# Side-chain edits at a nanobody interface with nucleoside 2-deoxyribosyltransferase

The target is a nucleoside 2-deoxyribosyltransferase from Paenibacillaceae. Its site comprises a short strand, the loop that follows it and several neighboring helices. All structures and outcomes here reflect a prediction model's assessment of the interface, and none comes from an experiment.

Target sequence: MISAVAIGFSLESLSTYTDIAWAHHDPSTAIGMSNREYMLMVERAVVQSDVVVFDATNENLSVDEVVIIHTAYTNRTPIIAVGLRSLSPLLEEMVSQRLPGLDFVVDHLMANYRLSK

Starting nanobody (VHH) sequence: QVQLQESGGGLVQPGGSLRLSCSASGSIYSIYSMGWYRQALGKQRELVANIKSSGTITYIDSVKGRFTISRDNAKNMVYLQMNSLKPEDTAVYFCNAAVVLPGFRGFLFIYWGQGTQVTVSS

Predicted starting complex, target first:
């Protein structure tokens, strides 16, 4: 099963796509953890995922979410941005692909990751 | 590696009742939420009810007043009491959980049961 770190989507929207093993980023589940431990868990989640997917339709990426995206970039994990809004130059460099919606992302993953052996 | 197992589905007459159960097992740090989705033939899977560890409960409007979700945290169990069942409640019912795995605090992982058939015959 394809695994994905998901940033900026609701649990409800991700739950409709049952063919993907989603790791939904939720910083509330890290409350009380040291910053070092949290960073190590971010790195582990990225390393164990096939792809990072983030919602680029809104302007509300947190600094920590940008750090997660950069962690994927340095790990050479593919990064898919959902939405057609222009991104800052460094985010554009880090993004492997732009797709217009989460349904398009899932279709893309199912078609390409099954074939990319 | 988390497993969800449903039970309690079956055939029932309109106006009848069923109680669904679901257990979560495996390597779990904590359970953020458990709930039930359903999928009727030819339709997309839809939320029915969800209960968060905080106690927050959500129902889809069509089941409010008829269905009751409850949770046993000590046993990692969730229940759906379905009363006043109607033919339109016929579907496969899936247990769902959002969990924190050991070593992955900061992330919620979504798990599904295999589903249990509920049939309300007219």
């Amino acid at each position: 099963m394809i695994s994905a770190v998901a940033i900026g989507f609701s649990l409800e929207s991700l739950s409709t796509y049952t063919d993907i093993a989603w790791a939904h980023h939720d910083p509330s589940t890290a409350i009380g953890m040291s910053n070092r431990e949290y960073m190590l868990m971010v790195e582990r989640a990225v390393v164990q995922s096939d792809v990072v997917v983030f919602d680029a339709t809104n302007e509300n990426l947190s600094v920590d979410e940008v750090v997660i995206i950069h962690t994927a970039y340095t790990n050479r994990t593919p990064i898919i941005a959902v939405g057609l809004r222009s991104l800052s130059p460094l985010l554009e460099e880090m993004v492997s692909q732009r797709l217009p919606g989460l349904d398009f992302v899932v279709d893309h993953l199912m078609a390409n990751y099954r074939l990319s052996k | 590696q988390v497993q969800l197992q449903e039970s309690g589905g079956g055939l029932v007459q309109p106006g009848g009742s069923l109680r669904l159960s679901c257990s979560a097992s495996g390597s779990i740090y904590s359970i953020y939420s458990m709930g039930w989705y359903r999928q009727a033939l030819g339709k997309q899977r839809e939320l029915v009810a969800n209960i968060k560890s905080s106690g927050t409960i959500t129902y889809i409007d069509s089941v409010k007043g008829r269905f009751t979700i409850s949770r046993d945290n000590a046993k990692n169990m969730v229940y759906l009491q379905m009363n006043s069942l109607k033919p339109e409640d016929t579907a496969v019912y899936f247990c769902n959980a959002a969990v924190v795995l050991p070593g992955f605090r900061g992330f919620l992982f979504i798990y599904w049961g295999q589903g249990t058939q509920v049939t309300v015959s007219s």

Residues are numbered sequentially along each chain, not by an antibody scheme. Target residues are marked as such, and all others belong to the binder.

In the starting model, CDR3 supplies most of the contacts, running from target Arg44 and Gln48 past the strand at target Trp22 to His25 and on to target Leu11 and Leu14. Tyr32 of CDR1 and framework residues Tyr37, Arg45 and Trp112 meet the stretch from target Leu11 to Thr18. Each variant is made from, and compared with, the best design so far, called the parent.

## Ala98Val + Arg105Pro

Ala98Val + Arg105Pro is disfavored by the calculation, and the starting design remains the parent. Both edits lie in CDR3. Val98 touches target Leu11, as alanine does. Pro105 keeps contact with target Met33 and Met41 and adds target Ala30, but cannot donate arginine's hydrogen bonds to the backbone of target Thr29 and Ile31. That loss or proline's rigidity may contribute, although neither edit is tested alone.

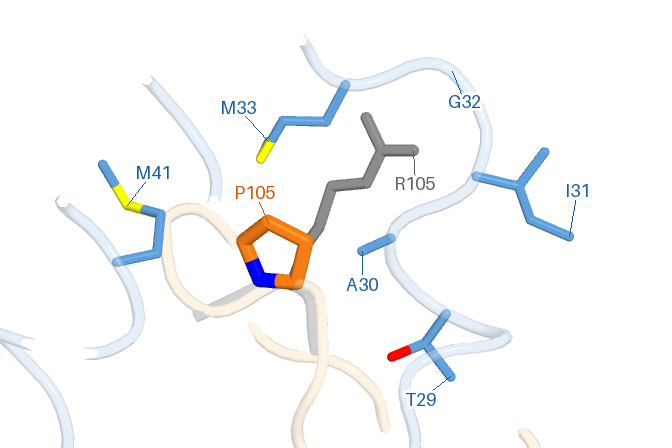
Arg105Pro, with the old side chain in gray, the new one in orange and target residues, including Thr29, Ile31, Met33 and Met41, in blue. Throughout, dashed lines are the polar contacts of just the one model drawn; the text follows the consensus of the predictions, so the two can differ.

## Asn96Glu + Ala98Val

With Asn96Glu + Ala98Val, predicted affinity rises, and both edits are carried forward. At the base of CDR3, Asn96 only grazes target Ser15, whereas the longer glutamate forms a hydrogen bond with it. Val98 presents a larger nonpolar group to target Leu11. The new bond is a plausible source of the gain, but valine's share is unresolved.

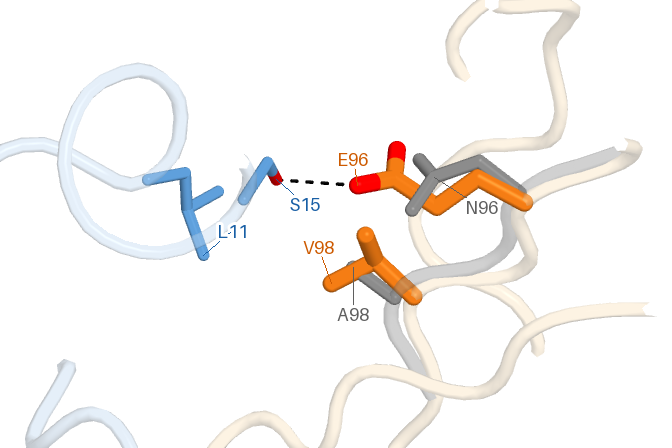
Asn96Glu + Ala98Val beside target Leu11 and Ser15.

## Gly106Tyr + Leu108Lys

Gly106Tyr + Leu108Lys is strongly disfavored by the calculation, and the parent stays. In the parent's CDR3, the Gly106 backbone hydrogen-bonds to target Asp26 and Thr29. Leu108 lies against target Leu11, His24, Asp26 and Thr29 and pairs its backbone with that of target His24. The variant cannot be placed reliably, so its contacts are unknown. Crowding at 106 and a charge in place of leucine are both possible causes.

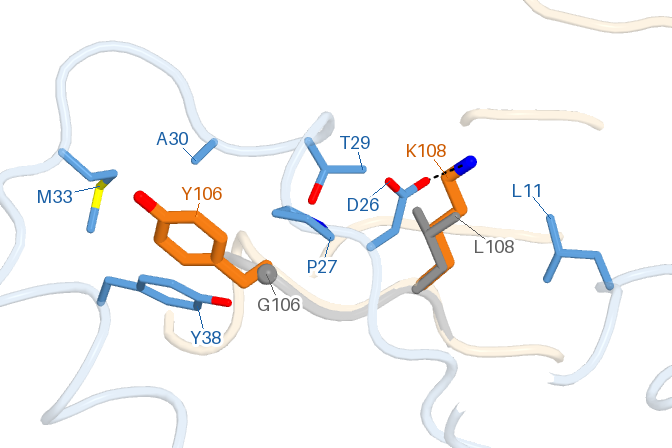
Gly106Tyr + Leu108Lys with target Leu11, Asp26, Thr29 and Tyr38.

## Phe104Tyr + Phe107Leu

The calculation favors Phe104Tyr + Phe107Leu, and these CDR3 edits join Glu96 and Val98 in the new parent. Tyr104 preserves the ring's packing against target Arg44 and Ala45, adds target Met41 and hydrogen-bonds to target Gln48, whose amide suits a hydroxyl partner.

Leu107 keeps target His25 and gains target Met41, but gives up target Ala23, His24, Val42 and Ala45 and a backbone hydrogen bond to target Thr29. Arg105 also loses its bond to target Thr29 and its contact with target Met41. The new interactions may outweigh these losses, though neither edit can be credited separately.

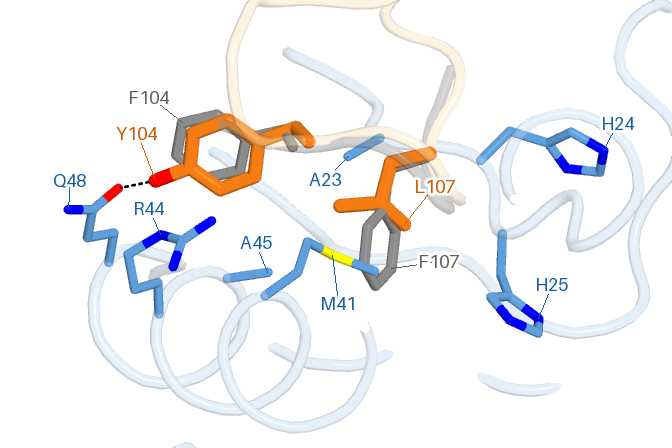
Phe104Tyr + Phe107Leu among target His25, Met41, Arg44, Ala45 and Gln48.

## Leu108Asp + Ile110Glu

For Leu108Asp + Ile110Glu, predicted affinity falls steeply, and neither edit is kept. The parent's Ile110, late in CDR3, rests on target Leu11, Leu14 and Trp22 and shares a backbone hydrogen bond with that tryptophan. With Leu108 it covers a largely nonpolar surface. No dependable binding geometry emerges for the variant, but carboxylates would probably be costly to strip of water here, particularly near target Asp26.

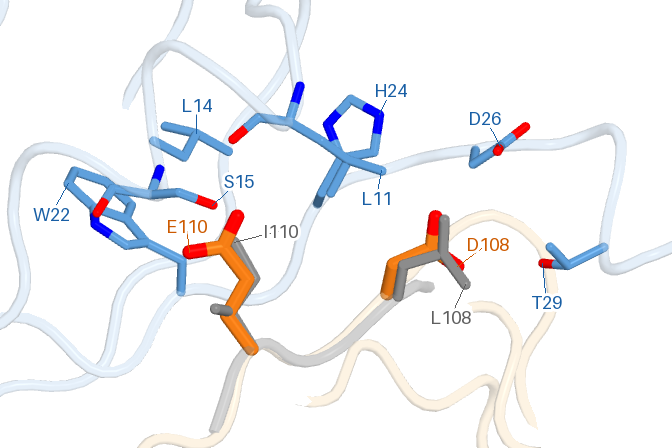
Leu108Asp + Ile110Glu laid onto the parent's pose, with target Leu11, Leu14, Trp22, His24 and Asp26.

## Leu108Arg + Phe109Trp

The calculation strongly disfavors Leu108Arg + Phe109Trp, leaving the parent unchanged. Arg108 retains leucine's contacts and adds a hydrogen bond to target His24 and a salt bridge to target Asp26. Trp109, like phenylalanine, touches target Ala23. These apparent gains do not explain the result. The cost of placing a charge beside target Leu11, or of accommodating the indole, may exceed what the new bonds return.

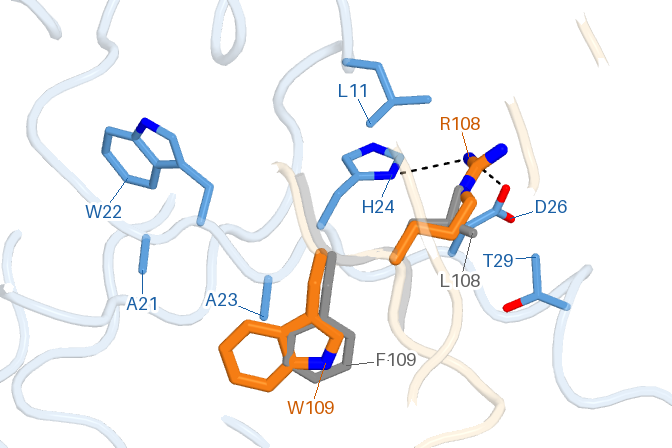
Leu108Arg + Phe109Trp near target Leu11, Ala23, His24 and Asp26.

## Phe109Val + Ile110Trp

Phe109Val + Ile110Trp lowers predicted affinity and is not carried forward. Val109 still meets target Ala23. Trp110 keeps isoleucine's partners, reaches target His24 and hydrogen-bonds to target Ser15. However, Val98 loses target Leu11 and Leu108 loses its packing against target His24, suggesting that the large ring gains its contacts at its neighbors' expense.

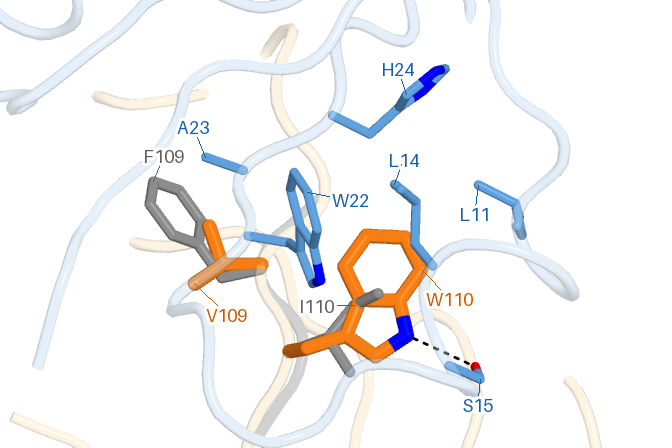
Phe109Val + Ile110Trp with target Leu11, Ser15, Trp22, Ala23 and His24.

## Leu107Ile + Ile110Ser

With Leu107Ile + Ile110Ser, predicted affinity falls sharply, so the parent stands. Ile107 adds target Ala23 and His24 to leucine's contacts. The small, polar Ser110 only brushes target Trp22, losing the backbone bond to it and the packing against target Leu11 and Leu14. Uncovering this hydrophobic patch is a likely cost, though an effect of branching at 107 is not excluded.

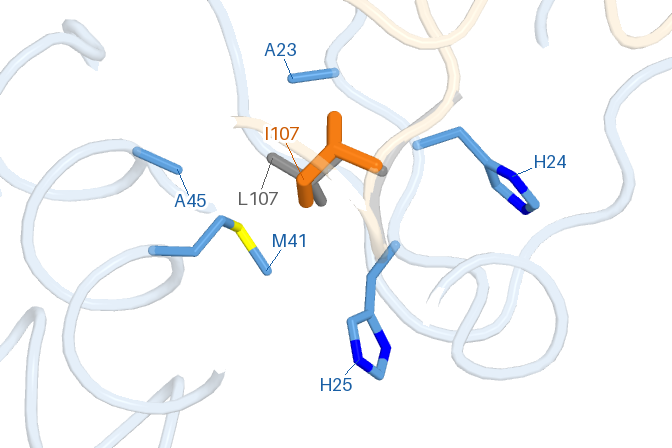
Leu107Ile beside target Ala23, His24, His25 and Met41.

## Leu108Met + Ile110Val

Leu108Met + Ile110Val is heavily disfavored by the calculation and is set aside. Met108 reproduces leucine's contacts. Val110, one carbon smaller than isoleucine, makes only glancing contact with target Leu11, Ser15 and Trp22 and lacks the backbone bond. Framework Tyr37 also parts from target Ser15. Even a conservative pair of edits appears able to loosen this end of the interface.

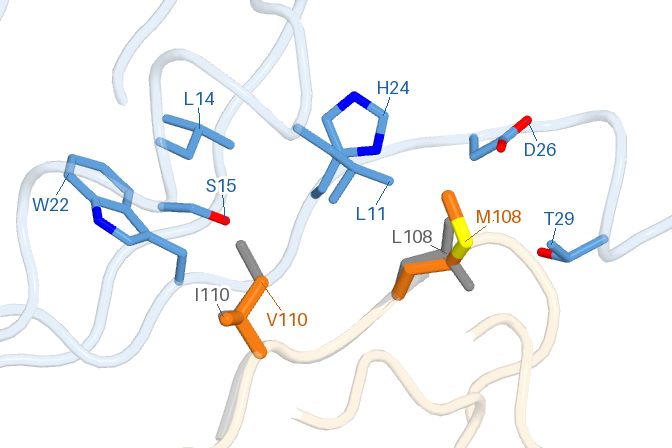
Leu108Met + Ile110Val with target Leu11, Leu14, Ser15, Trp22 and His24.

## Leu108Met + Phe109Met

For Leu108Met + Phe109Met, predicted affinity falls, and the parent is retained. Both methionines keep the contacts of the residues they replace, and Leu107 gains target Ala23, so the contacts offer no explanation. Ordering two flexible side chains may carry a cost. The drop is milder than with Leu108Met + Ile110Val, which points to Val110 as a contributor there.

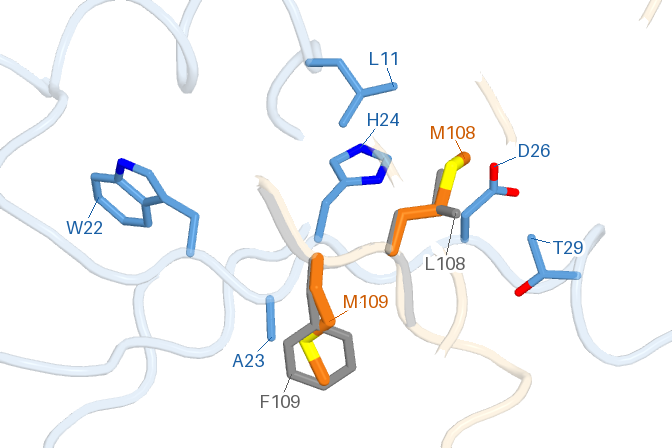
Leu108Met + Phe109Met near target Leu11, Ala23, His24 and Thr29.

## Leu108Tyr + Phe109Val

Leu108Tyr + Phe109Val brings a large fall in predicted affinity, and neither edit is adopted. Both positions keep their partners, while Leu107 gains target Ala23 and a backbone bond to target Thr29, so no lost contact accounts for the result. Val109 also occurs in the less disfavored Phe109Val + Ile110Trp, hinting that tyrosine fits poorly in leucine's place.

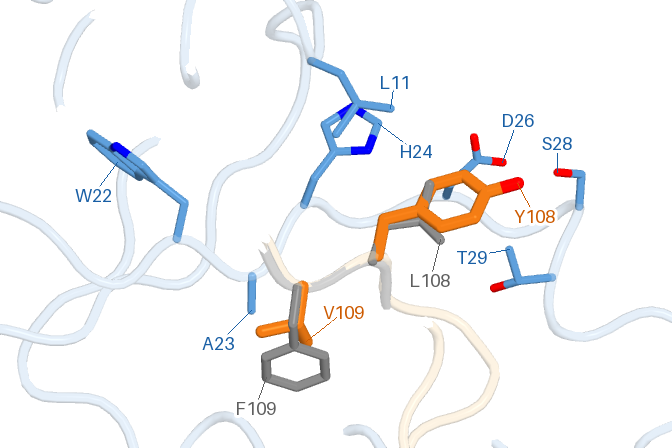
Leu108Tyr + Phe109Val beside target Leu11, Ala23, His24, Asp26 and Thr29.

## Gly106Tyr + Ile110Phe

Gly106Tyr + Ile110Phe is disfavored by a wide margin in the calculation, and the parent remains. Tyr106 keeps the backbone bond to target Asp26 and spreads over target Pro27, Ala30, Met33, Tyr38 and Met41, but loses the bond to target Thr29. Phe110 adds target Ser15 to isoleucine's contacts. As with Trp110, packing is lost between Val98 and target Leu11 and between Leu108 and target His24. Either ring may disturb the seating of the loop.

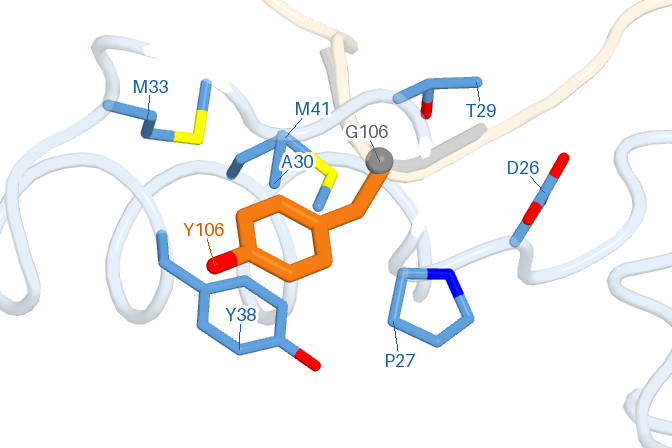
Gly106Tyr among target Asp26, Pro27, Ala30, Met33, Tyr38 and Met41.

## Glu96Asp + Gly103Leu

The calculation disfavors Glu96Asp + Gly103Leu, and both edits are dropped. Asp96 keeps the charge but seems too short to hold the hydrogen bond to target Ser15, and Tyr37 loses that serine too. Farther along CDR3, Leu103 retains glycine's backbone bond to target Arg44 and adds packing against it. The losses around target Ser15 are the more evident explanation, although replacing glycine could also strain the loop.

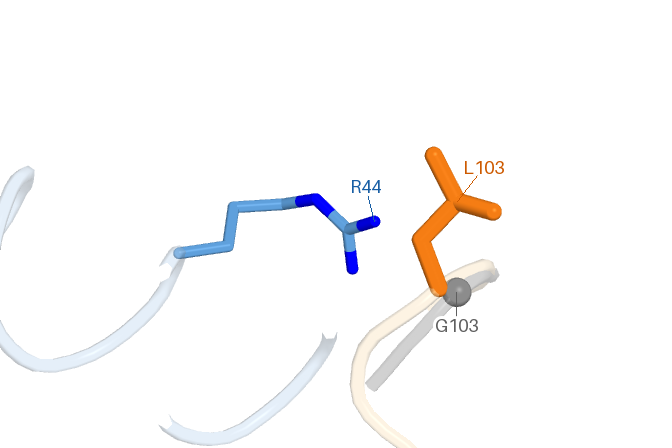
Gly103Leu next to target Arg44.

## Arg105Lys + Gly106Phe

With Arg105Lys + Gly106Phe, predicted affinity falls far below that of the parent, which is kept. Lys105 still touches target Met33 and adds target Met41 and backbone bonds to target Thr29 and Ala30. Phe106 preserves glycine's hydrogen bonds and reaches target His25, Tyr38, Met41, Val42, Ala45 and Ile68. Meanwhile, Tyr104 and Leu107 both lose target Met41, so the new ring may compete for space that its neighbors already use.

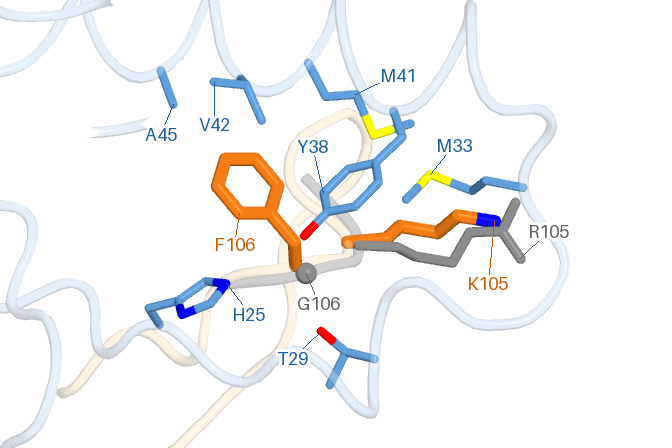
Arg105Lys + Gly106Phe with target His25, Thr29, Met33, Tyr38 and Met41.

## Gly106Pro + Phe109Asn

Gly106Pro + Phe109Asn is strongly disfavored by the calculation and does not replace the parent. Pro106 keeps a backbone bond to target Asp26 and contacts target Met33, Tyr38, Met41 and Val42, but loses the bond to target Thr29. Arg105 picks up target Thr29 and Met41, while Tyr104 and Leu107 again lose that methionine. Asn109 stays against target Ala23. As with the aromatic replacements, the result fits a need for glycine's small size or backbone freedom.

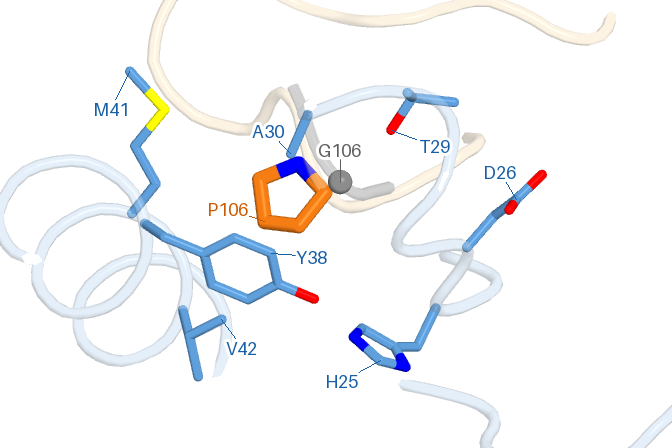
Gly106Pro near target Asp26, Thr29, Tyr38, Met41 and Val42.

## Tyr104Leu + Phe109Asn

Tyr104Leu + Phe109Asn reduces predicted affinity, so the parent carries on. Leu104 remains against target Arg44 and Ala45 but loses target Met41 and has no hydroxyl to offer target Gln48, which may explain part of the decline. Asn109 keeps the contact with target Ala23. Its presence in this milder outcome suggests that Pro106 contributes to the preceding, larger drop.

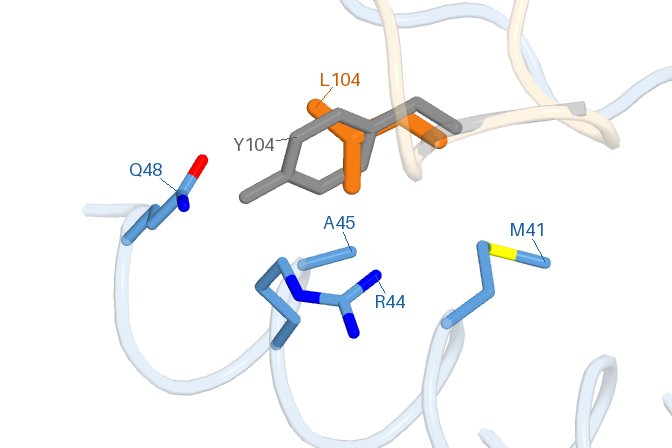
Tyr104Leu beside target Met41, Arg44, Ala45 and Gln48.

## Leu107Phe + Ile110Pro

For Leu107Phe + Ile110Pro, predicted affinity falls, and the parent holds. Phe107 and Arg105 recover their starting contacts, while Tyr104 loses target Met41 and its bond to target Gln48. Pro110 touches only target Trp22 and, lacking an amide hydrogen, cannot donate a backbone bond. Framework Arg45 also leaves target Thr18. Either edit could be costly, and the contacts do not show why the drop is smaller than in the Ser110 and Val110 variants.

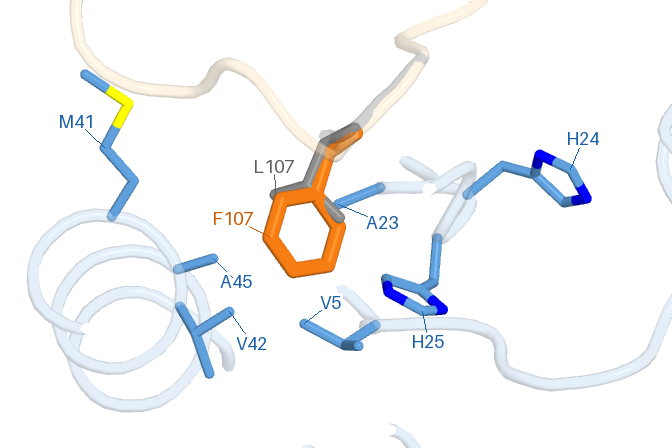
Leu107Phe among target Ala23, His24, His25, Val42 and Ala45.

## Asn96Glu + Ala98Val + Phe104Tyr + Phe107Leu

The best design overall carries these four edits. It is favored over the start by the calculation, and its interface is predicted with confidence.

Final sequence: QVQLQESGGGLVQPGGSLRLSCSASGSIYSIYSMGWYRQALGKQRELVANIKSSGTITYIDSVKGRFTISRDNAKNMVYLQMNSLKPEDTAVYFCEAVVVLPGYRGLLFIYWGQGTQVTVSS

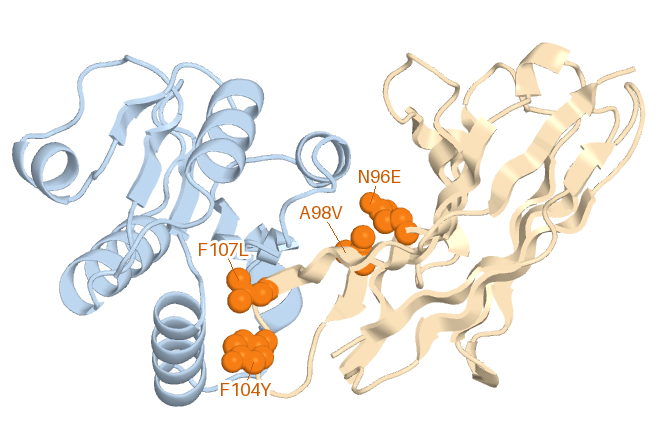
The whole final complex, with the target in pale blue, the binder in pale orange and the side chains that differ from the start as orange spheres.

Because all edits come in pairs, preferences at single positions are inferences. The predictions favor a CDR3 that hydrogen-bonds through its backbone at 106, 108 and 110 to target Asp26, His24 and Trp22. They favor glycine at 106, leucine at 108 and isoleucine at 110, the two aliphatic side chains covering the nonpolar surface around target Leu11. Every variant that alters one of these is disfavored. The same holds for Phe109, although its own role is less clear.

Around this core, the predictions favor polar groups long enough to reach a partner: glutamate at 96 for target Ser15, and tyrosine at 104 for target Gln48. These are accompanied by valine at 98 against target Leu11 and leucine at 107 against target His25 and Met41.

The predictions argue against added bulk or proline at 106, charged or aromatic residues at 108, and smaller, larger or charged residues at 110. They also caution against simply adding contacts, since at this site a side chain that touches more of the target often does so as its neighbors lose their own packing.